User: I have a target and an antibody Fv to improve against it, and I'd like to go through some substitutions one at a time.

Target, a DUF424 family protein from Archaea (possibly one domain of it): MSSMRCEKTGETRMNFIVCAKQGPHANILVVTDADLIGKVIEEGKLQLDLTKKFYQGEEKTKDKVKVMLSTCSHLHLTGKGAVAIGVEMELVNSDKILYVNGVPHAQVIVEN

Starting design, heavy and light variable domains: VH: DVQLQESGPSLVKPSQTLSLTCSVTGDSVTSEEWSWIRKFPGNRLEYMGYVDESGSTEYNPSLKSRISITRDTSKNQYYLDLNSVTTEDTATYYCANLSNGYWGQGTLVTVSA VL: DIVLTQSPATLSVTPGNSVSLSCRASQSVNRLLHWYQQKSHESPRLLIKYAKTLESGIPSRFSGSGSGTDFTLSINSVETEDFGMYFCQQSLSDNKTFGGGTKLEIK

This is the structural model for those sequences.
């Protein structure tokens, strides 16, 4: 099982999977580290099931994610990279990050 | 710690291609978005373009017909080629990662006959 | 292209006084507006990201405000090391344009 761990010299990419979903009052932006898609992350009774359709979307670079986050009011961020962007942009309070087996997750309503 | 260093000629003749190298240490050239910026006499900064994590490029429209940004992942370097230069291209050229505020020291390139 | 217009072009201040520098965008850049300082013979130094987020190591006398099209960099109690050029820069578009700059100089 080596196809997902093909490490090349100078070829480490940290891309994201992004999906915008229509909520009742605003769009929901779902951002997940690309390498987590298709995994089930568990710790005790806590679970992040990243096999679900909810997390499917398009691949975006970090800068494209920042543009999209600048306009959204409801965020679902999963993974070290995705949550780090939210913290950097002051959209995520670090006290509100849920960790499941070391994987950070944040759901945020952004005030305007 | 991340360091960027520009290298290349300091003098280029009109109509030639200006070619610069940015050497990146402390991070992979494939892990971030890497840019070229230049500062003209008179302290005006001009964004030139980037190469992103996937190797895709985007350029300042005013330069698009004569600019190329490329990279070599095995050397951890990225490059600027600016074709058909004129004296108006005399500037200090910087490589940078804008999102983290990492800049090279800058290299002055003079375009003169 | 998104044009960033900085004013004033030059600002003379006595150390200890406070100043505000303006950056106006030709269209909304949301919060994707950043501030740089550049002193003579140095590379630009990132001060503030996303309109108001102070970079690590930057003194707290620097602050930023605004969103959309109108942005302000404020320096409370200017110190002698603060003199130099200040640029705003936007990252909403792929052509990540800079403003024309404000020179902060001793009065």
């Amino acid at each position: 099982m080596s196809s997902m761990r093909c490490e090349k010299t100078g070829e480490t990419r940290m891309n994201f999977i992004v999906c915008a979903k229509q909520g009742p009052h605003a769009n929901i932006l779902v951002v997940t580290d690309a390498d987590l898609i298709g995994k089930v992350i568990e710790e005790g009774k806590l679970q992040l099931d990243l096999t679900k359709k909810f997390y499917q979307g398009e691949e975006k670079t970090k800068d494209k994610v920042k543009v999209m986050l600048s306009t959204c009011s409801h965020l679902h961020l999963t993974g070290k990279g995705a949550v780090a962007i939210g913290v950097e942009m002051e959209l995520v309070n670090s006290d509100k990050i849920l960790y499941v087996n070391g994987v950070p997750h944040a759901q945020v309503i952004v005030e305007n | 710690d991340v360091q960027l260093q520009e290298s290349g000629p300091s003098l280029v003749k009109p109509s030639q291609t200006l070619s610069l190298t940015c050497s990146v240490t402390g991070d992979s050239v494939t892990s971030e978005e890497w840019s070229w910026i230049r500062k003209f006499p008179g302290n005006r900064l001009e964004y030139m373009g980037y190469v992103d994590e996937s190797g895709s490029t985007e350029y300042n429209p005013s330069l698009k017909s004569r600019i190329s940004i490329t990279r070599d992942t095995s050397k951890n370097q990225y490059y600027l080629d600016l074709n058909s230069v004129t004296t108006e291209d005399t500037a200090t050229y910087y490589c940078a990662n804008l999102s983290n505020g990492y800049w090279g020291q800058g290299t002055l390139v003079t375009v003169s006959a | 292209d998104i044009v960033l217009t900085q004013s004033p072009a030059t600002l003379s201040v006595t150390p200890g006084n406070s100043v505000s520098l303006s950056c106006r965008a030709s269209q909304s850049v949301n919060r994707l507006l950043h501030w740089y300082q550049q002193k003579s013979h140095e590379s630009p130094r990132l001060l503030i990201k996303y309109a108001k987020t102070l970079e690590s190591g930057i003194p707290s006398r620097f602050s930023g405000s605004g969103s959309g099209t109108d942005f302000t960099l404020s320096i409370n109690s200017v110190e002698t090391e603060d003199f130099g050029m200040y640029f705003c820069q936007q990252s909403l578009s792929d052509n990540k344009t800079f403003g024309g700059g404000t020179k902060l100089e001793i009065k």

How does the starting design sit?

Model: Both chains reach a strongly charged surface. On the heavy chain, E32 pairs with the target's K62, Y50 hydrogen-bonds to K64, and D52 and E53 rest against T61. E33 lies against D63, another acid. On the light chain, N30 and L32 meet S70, with L32 also covering V67, and R31 hydrogen-bonds to the backbone of M89. K49 pairs with E88, Y50 spans K66, E88 and M89, T53 meets E90, D94 pairs with K64, and K96 pairs with D63. Residues are numbered sequentially along each chain.

All of this, contacts and outcomes alike, comes from computed structures judged at the binding interface, not from measurement. Whether any of these designs really binds is unknown.

User: Start with heavy S54→L + light R31→I. What happens?

Model: Heavy S54 has no steady contact with the target, while light R31 holds the backbone of M89. The pair is favored by the calculation and becomes the template. L54 now lies against T61, whereas I31 only grazes S70 and M89, and light N30 loses some packing on S70. The likely gain is the greasy contact L54 adds, but the two substitutions were not separated.

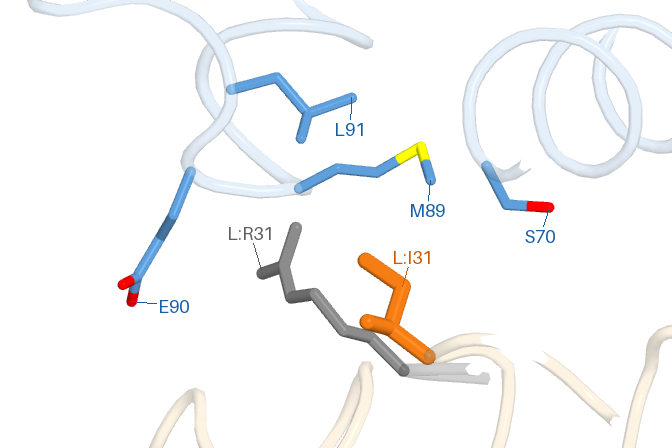
Light R31→I, with the old side chain in gray, the new one in orange and target residues S70, M89, E90 and L91 in blue. Dashes in these pictures mark polar contacts in a single prediction; the text follows the consensus of the predictions, so the two can differ.

User: On that template, take heavy L54→S + light T53→K.

Model: L54 covers T61, and light T53 hydrogen-bonds to E90 and packs against it. This variant scores level with the template, which stays as it is. K53 keeps its contact with E90 and adds a hydrogen bond to the backbone of E88, but S54 leaves T61 uncovered, and heavy D52 also loses its packing there. One reading is that a gain at light 53 offsets a loss at heavy 54.

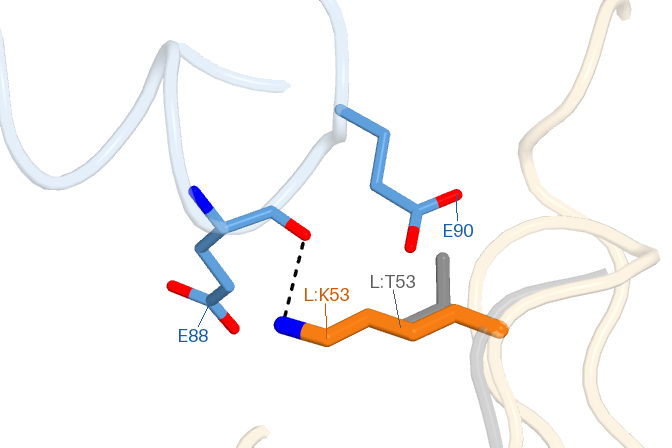
Light T53→K beside target residues E88 and E90.

User: Now a single substitution: light N30→D.

Model: N30 hydrogen-bonds to the target's S70. The variant scores far below the template and is dropped. Its predicted pose is too uncertain for new contacts to be read. The change swaps a neutral amide for a negative charge of similar size, yet an acid could still hydrogen-bond to a serine, so the contacts don't explain so large a drop.

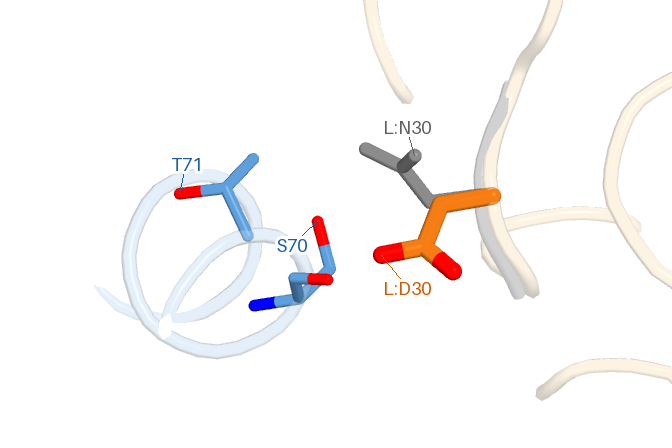
Light N30→D laid onto the earlier design's pose, near target residues S70 and T71.

User: What about light I31→L + light K96→N?

Model: I31 makes only glancing contact with S70 and M89, while K96 forms a salt bridge with D63. Together the substitutions are disfavored, and the template is kept. L31 actually packs more fully on S70 and M89, but N96 has no steady contact, and heavy E53 now sits near D63 with the same charge. Losing the positive partner for D63 is the likelier cost, though the pair leaves that unproven.

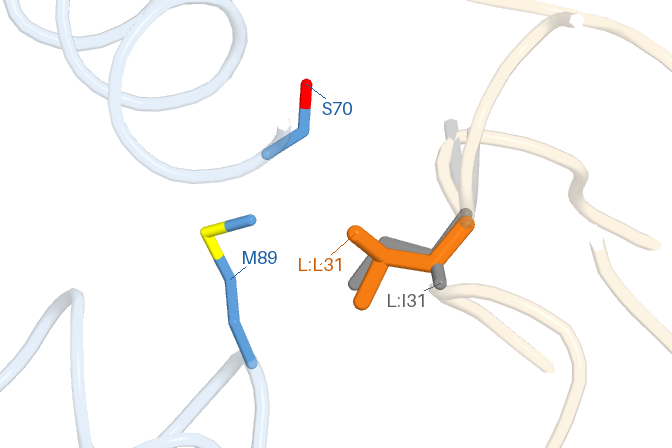
Light I31→L with target residues S70 and M89.

User: Next, light L32→F.

Model: L32 packs on V67 and S70 of the target. Swapping it for phenylalanine is inferior by a wide margin, so leucine remains. The model gives no trustworthy placement for F32. The ring is larger than leucine's side chain, and the space beside V67 and S70 may not accommodate it.

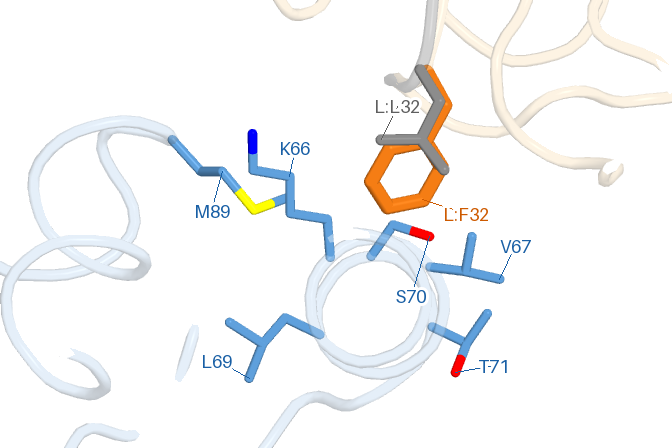
Light L32→F laid onto the earlier design's pose, among target residues K66, V67, L69, S70, T71 and M89.

User: Try light Y50→F + light T53→Y.

Model: Y50 hydrogen-bonds to K66 and E88 and packs on both as well as on M89; T53 hydrogen-bonds to E90 and packs on it. The variant scores below the template, which doesn't change. F50 still packs on E88 and M89, and Y53 on E90, but the hydrogen bonds from both positions are gone. That suggests packing alone is not enough beside these charged residues, though the share of each substitution is unknown.

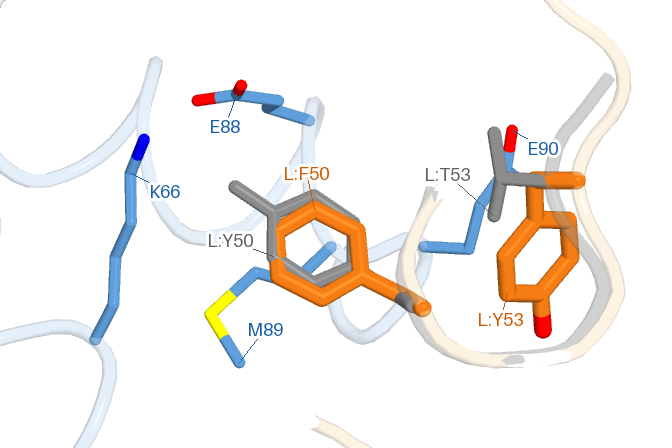
Light Y50→F and T53→Y facing target residues K66, E88, M89 and E90.

User: And heavy S31→L + light Y50→N?

Model: Heavy S31 merely brushes T12 and M14, whereas light Y50 has the broad set of contacts just described. The calculation strongly disfavors this pair, and the template stands. No reliable contacts can be read for either new residue. Asparagine is polar but lacks tyrosine's aromatic bulk, so lost packing at light 50 is a plausible cause; heavy L31 could also contribute.

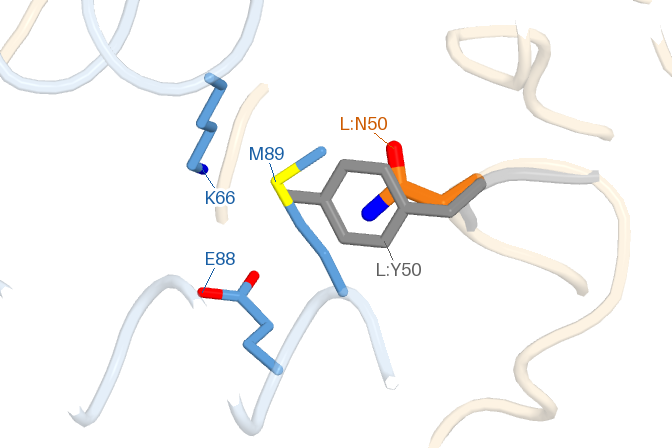
Light Y50→N laid onto the earlier design's pose, by target residues K66, E88 and M89.

User: Let's move to heavy T30→Y + heavy Y50→E.

Model: T30 has slight contact with T12, and heavy Y50 hydrogen-bonds to K64. The result is much inferior by the score, so neither substitution is carried forward. The interface is not predicted with confidence. An acid near K64 might have been expected to suit it, so charge doesn't account for the drop, and the contacts don't show which substitution is responsible.

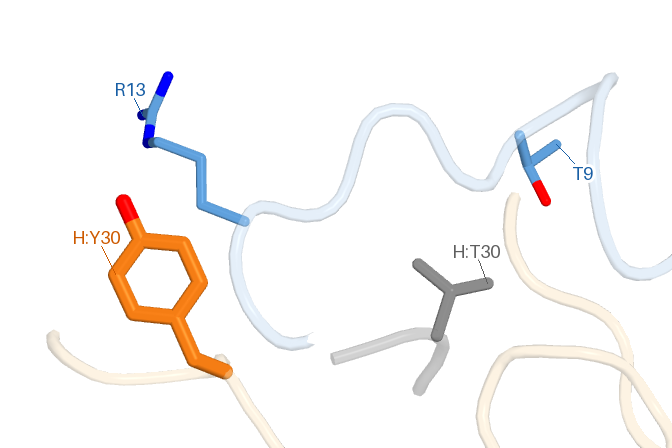
Heavy T30→Y laid onto the earlier design's pose, near target residues T9 and R13.

User: How about heavy S31→D + heavy E33→S?

Model: S31 touches T12 and M14 lightly. E33 packs on D63 despite carrying the same negative charge. The score hardly separates this variant from the template, which is retained. D31 still grazes T12, S33 makes only light contact with D63, and heavy Y50 loses its hydrogen bond to K64. Removing the like charge at 33 may help while the smaller side chain gives up packing, which would fit an even result.

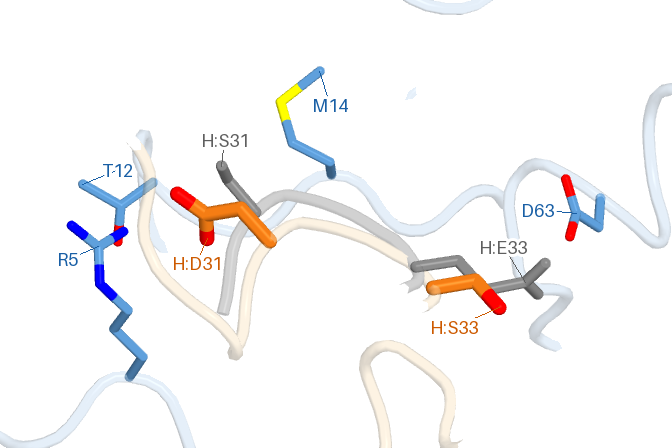
Heavy S31→D and E33→S with target residues R5, T12, M14 and D63.

User: Now light K49→Y, alone.

Model: K49 is a framework residue that forms a salt bridge with E88. Replacing it is heavily disfavored, and lysine stays. The variant has no dependable pose from which to read Y49's contacts. The plainest inference is that E88 loses its positively charged partner, since tyrosine is neutral.

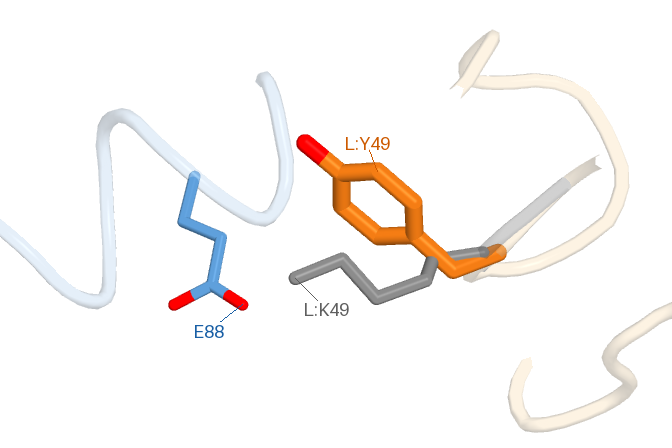
Light K49→Y laid onto the earlier design's pose, beside target residue E88.

User: Then heavy E33→Q, also alone.

Model: E33 packs on D63 with two negative charges close together. Glutamine is favored by the calculation, so Q33 joins the template. It keeps the packing and adds a hydrogen bond to D63, even though heavy Y50 loses its bond to K64 and heavy E53 its bond to the backbone of K62. The likely reason is that glutamine has nearly the size of glutamate without the repulsive charge.

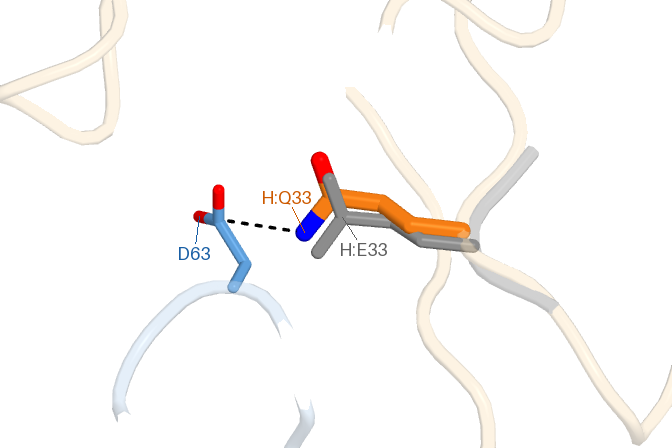
Heavy E33→Q against target residue D63.

User: With Q33 in place, does light K49→Y behave any differently?

Model: K49 still pairs with E88 and also packs against it. The outcome is again far below the template, which is unchanged. As before, the pose is too uncertain to show what Y49 touches. The same inference holds: a neutral ring cannot replace lysine's charge opposite E88, and Q33 doesn't alter that.

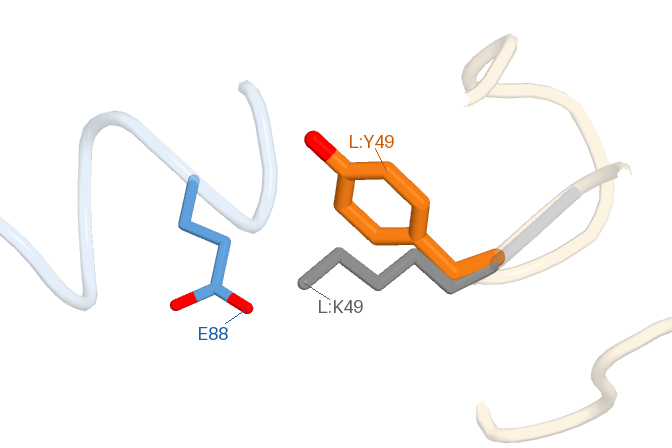
Light K49→Y in the Q33 template, laid onto the earlier design's pose, beside target residue E88.

User: Consider heavy E53→N + light L92→F.

Model: Heavy E53 packs on T61, while light L92 has only slight contact with V67 and S70. The variant is inferior by the score and is set aside. N53 hydrogen-bonds to N15 instead of packing on T61, F92 packs on V67, and heavy Q33 loses its hydrogen bond to D63. The gains at the two new residues evidently don't cover the losses; the change at heavy 53 may be the costly one, but this pair can't show it.

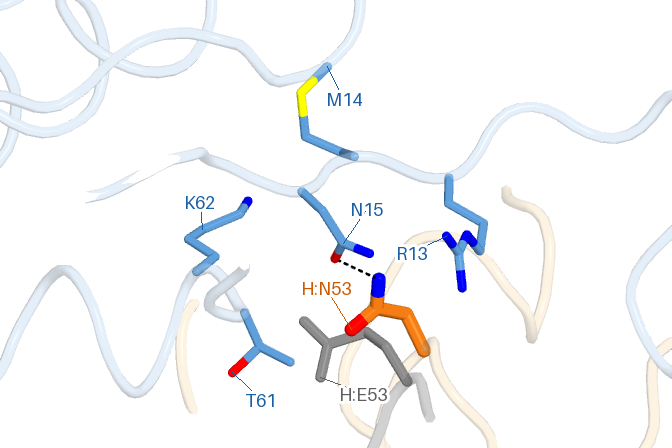
Heavy E53→N with target residues R13, M14, N15, T61 and K62.

User: What does heavy D52→P + heavy S99→I do?

Model: D52 packs on T61, and S99 lightly touches K66 and E88. The pair scores far below the template and is not kept. Neither new residue can be placed with confidence. Isoleucine offers no polar group to the charged K66 and E88, which may count against it, but proline at 52 could equally be at fault.

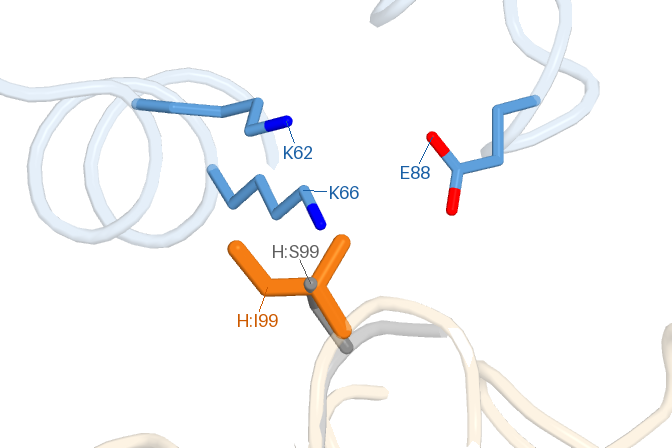
Heavy S99→I laid onto the earlier design's pose, near target residues K62, K66 and E88.

User: And light T53→K + light L92→F?

Model: T53 hydrogen-bonds to E90 and packs on it; L92 just reaches V67 and S70. This combination is superior by the score and becomes the new template. K53 hydrogen-bonds to the backbone of E88 while still packing on E90, and F92 packs on V67 and T71. Light N30 also gains a bond to the backbone of S70. On the other side, K49 packs less on E88 and sits near the like-charged K66. A positive charge near E90 and a larger hydrophobic surface on V67 both make sense, but their shares are not separated.

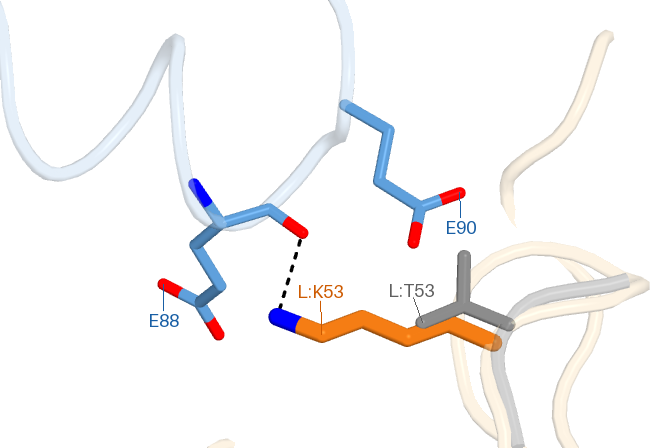
Light T53→K in the later template, beside target residues E88 and E90.

User: So where does that leave the design?

Model: This last template is the best overall, and it scores far above the starting design. It carries heavy E33→Q + heavy S54→L + light R31→I + light T53→K + light L92→F, and its interface is predicted with confidence.

Final design: VH: DVQLQESGPSLVKPSQTLSLTCSVTGDSVTSEQWSWIRKFPGNRLEYMGYVDELGSTEYNPSLKSRISITRDTSKNQYYLDLNSVTTEDTATYYCANLSNGYWGQGTLVTVSA VL: DIVLTQSPATLSVTPGNSVSLSCRASQSVNILLHWYQQKSHESPRLLIKYAKKLESGIPSRFSGSGSGTDFTLSINSVETEDFGMYFCQQSFSDNKTFGGGTKLEIK

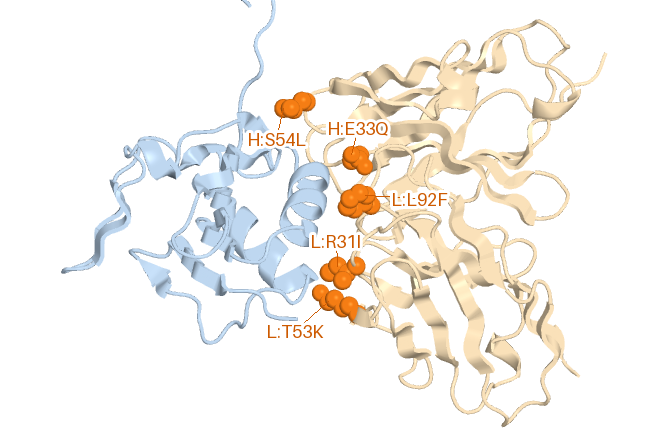
The whole final complex, with the target in pale blue, the binder in pale orange and the side chains that differ from the start as orange spheres.

User: What does this target want from a binder?

Model: The predictions favor matching its charges one by one. Opposite E88, light 49 should stay lysine, since tyrosine fails badly in two templates. Light K96 pairs with D63, and losing it coincides with a lower score. Heavy E32 and light D94 pair with K62 and K64, though neither was tested.

Heavy 33, facing D63, favors a side chain that is neutral, polar and long enough to pack: glutamine improves on glutamate, while serine, tested with a second change, only breaks even. Light 50 appears to need tyrosine's ring and its hydroxyl together, because phenylalanine and asparagine both came with lower scores, each alongside another substitution.

Hydrophobic side chains suit a few spots. Leucine at light 32 covers V67 and S70, and phenylalanine there is strongly disfavored. Leucine at heavy 54 covers T61, and phenylalanine at light 92 reaches V67 and T71; both look useful, but neither was isolated. The same doubt applies to lysine at light 53, near E88 and E90.

What to avoid is an acid at light 30, a neutral residue at light 49, and extra bulk at light 32. Changes at heavy 30, 50, 52 and 99 also came with large drops, but always in pairs, so they call for caution rather than a rule.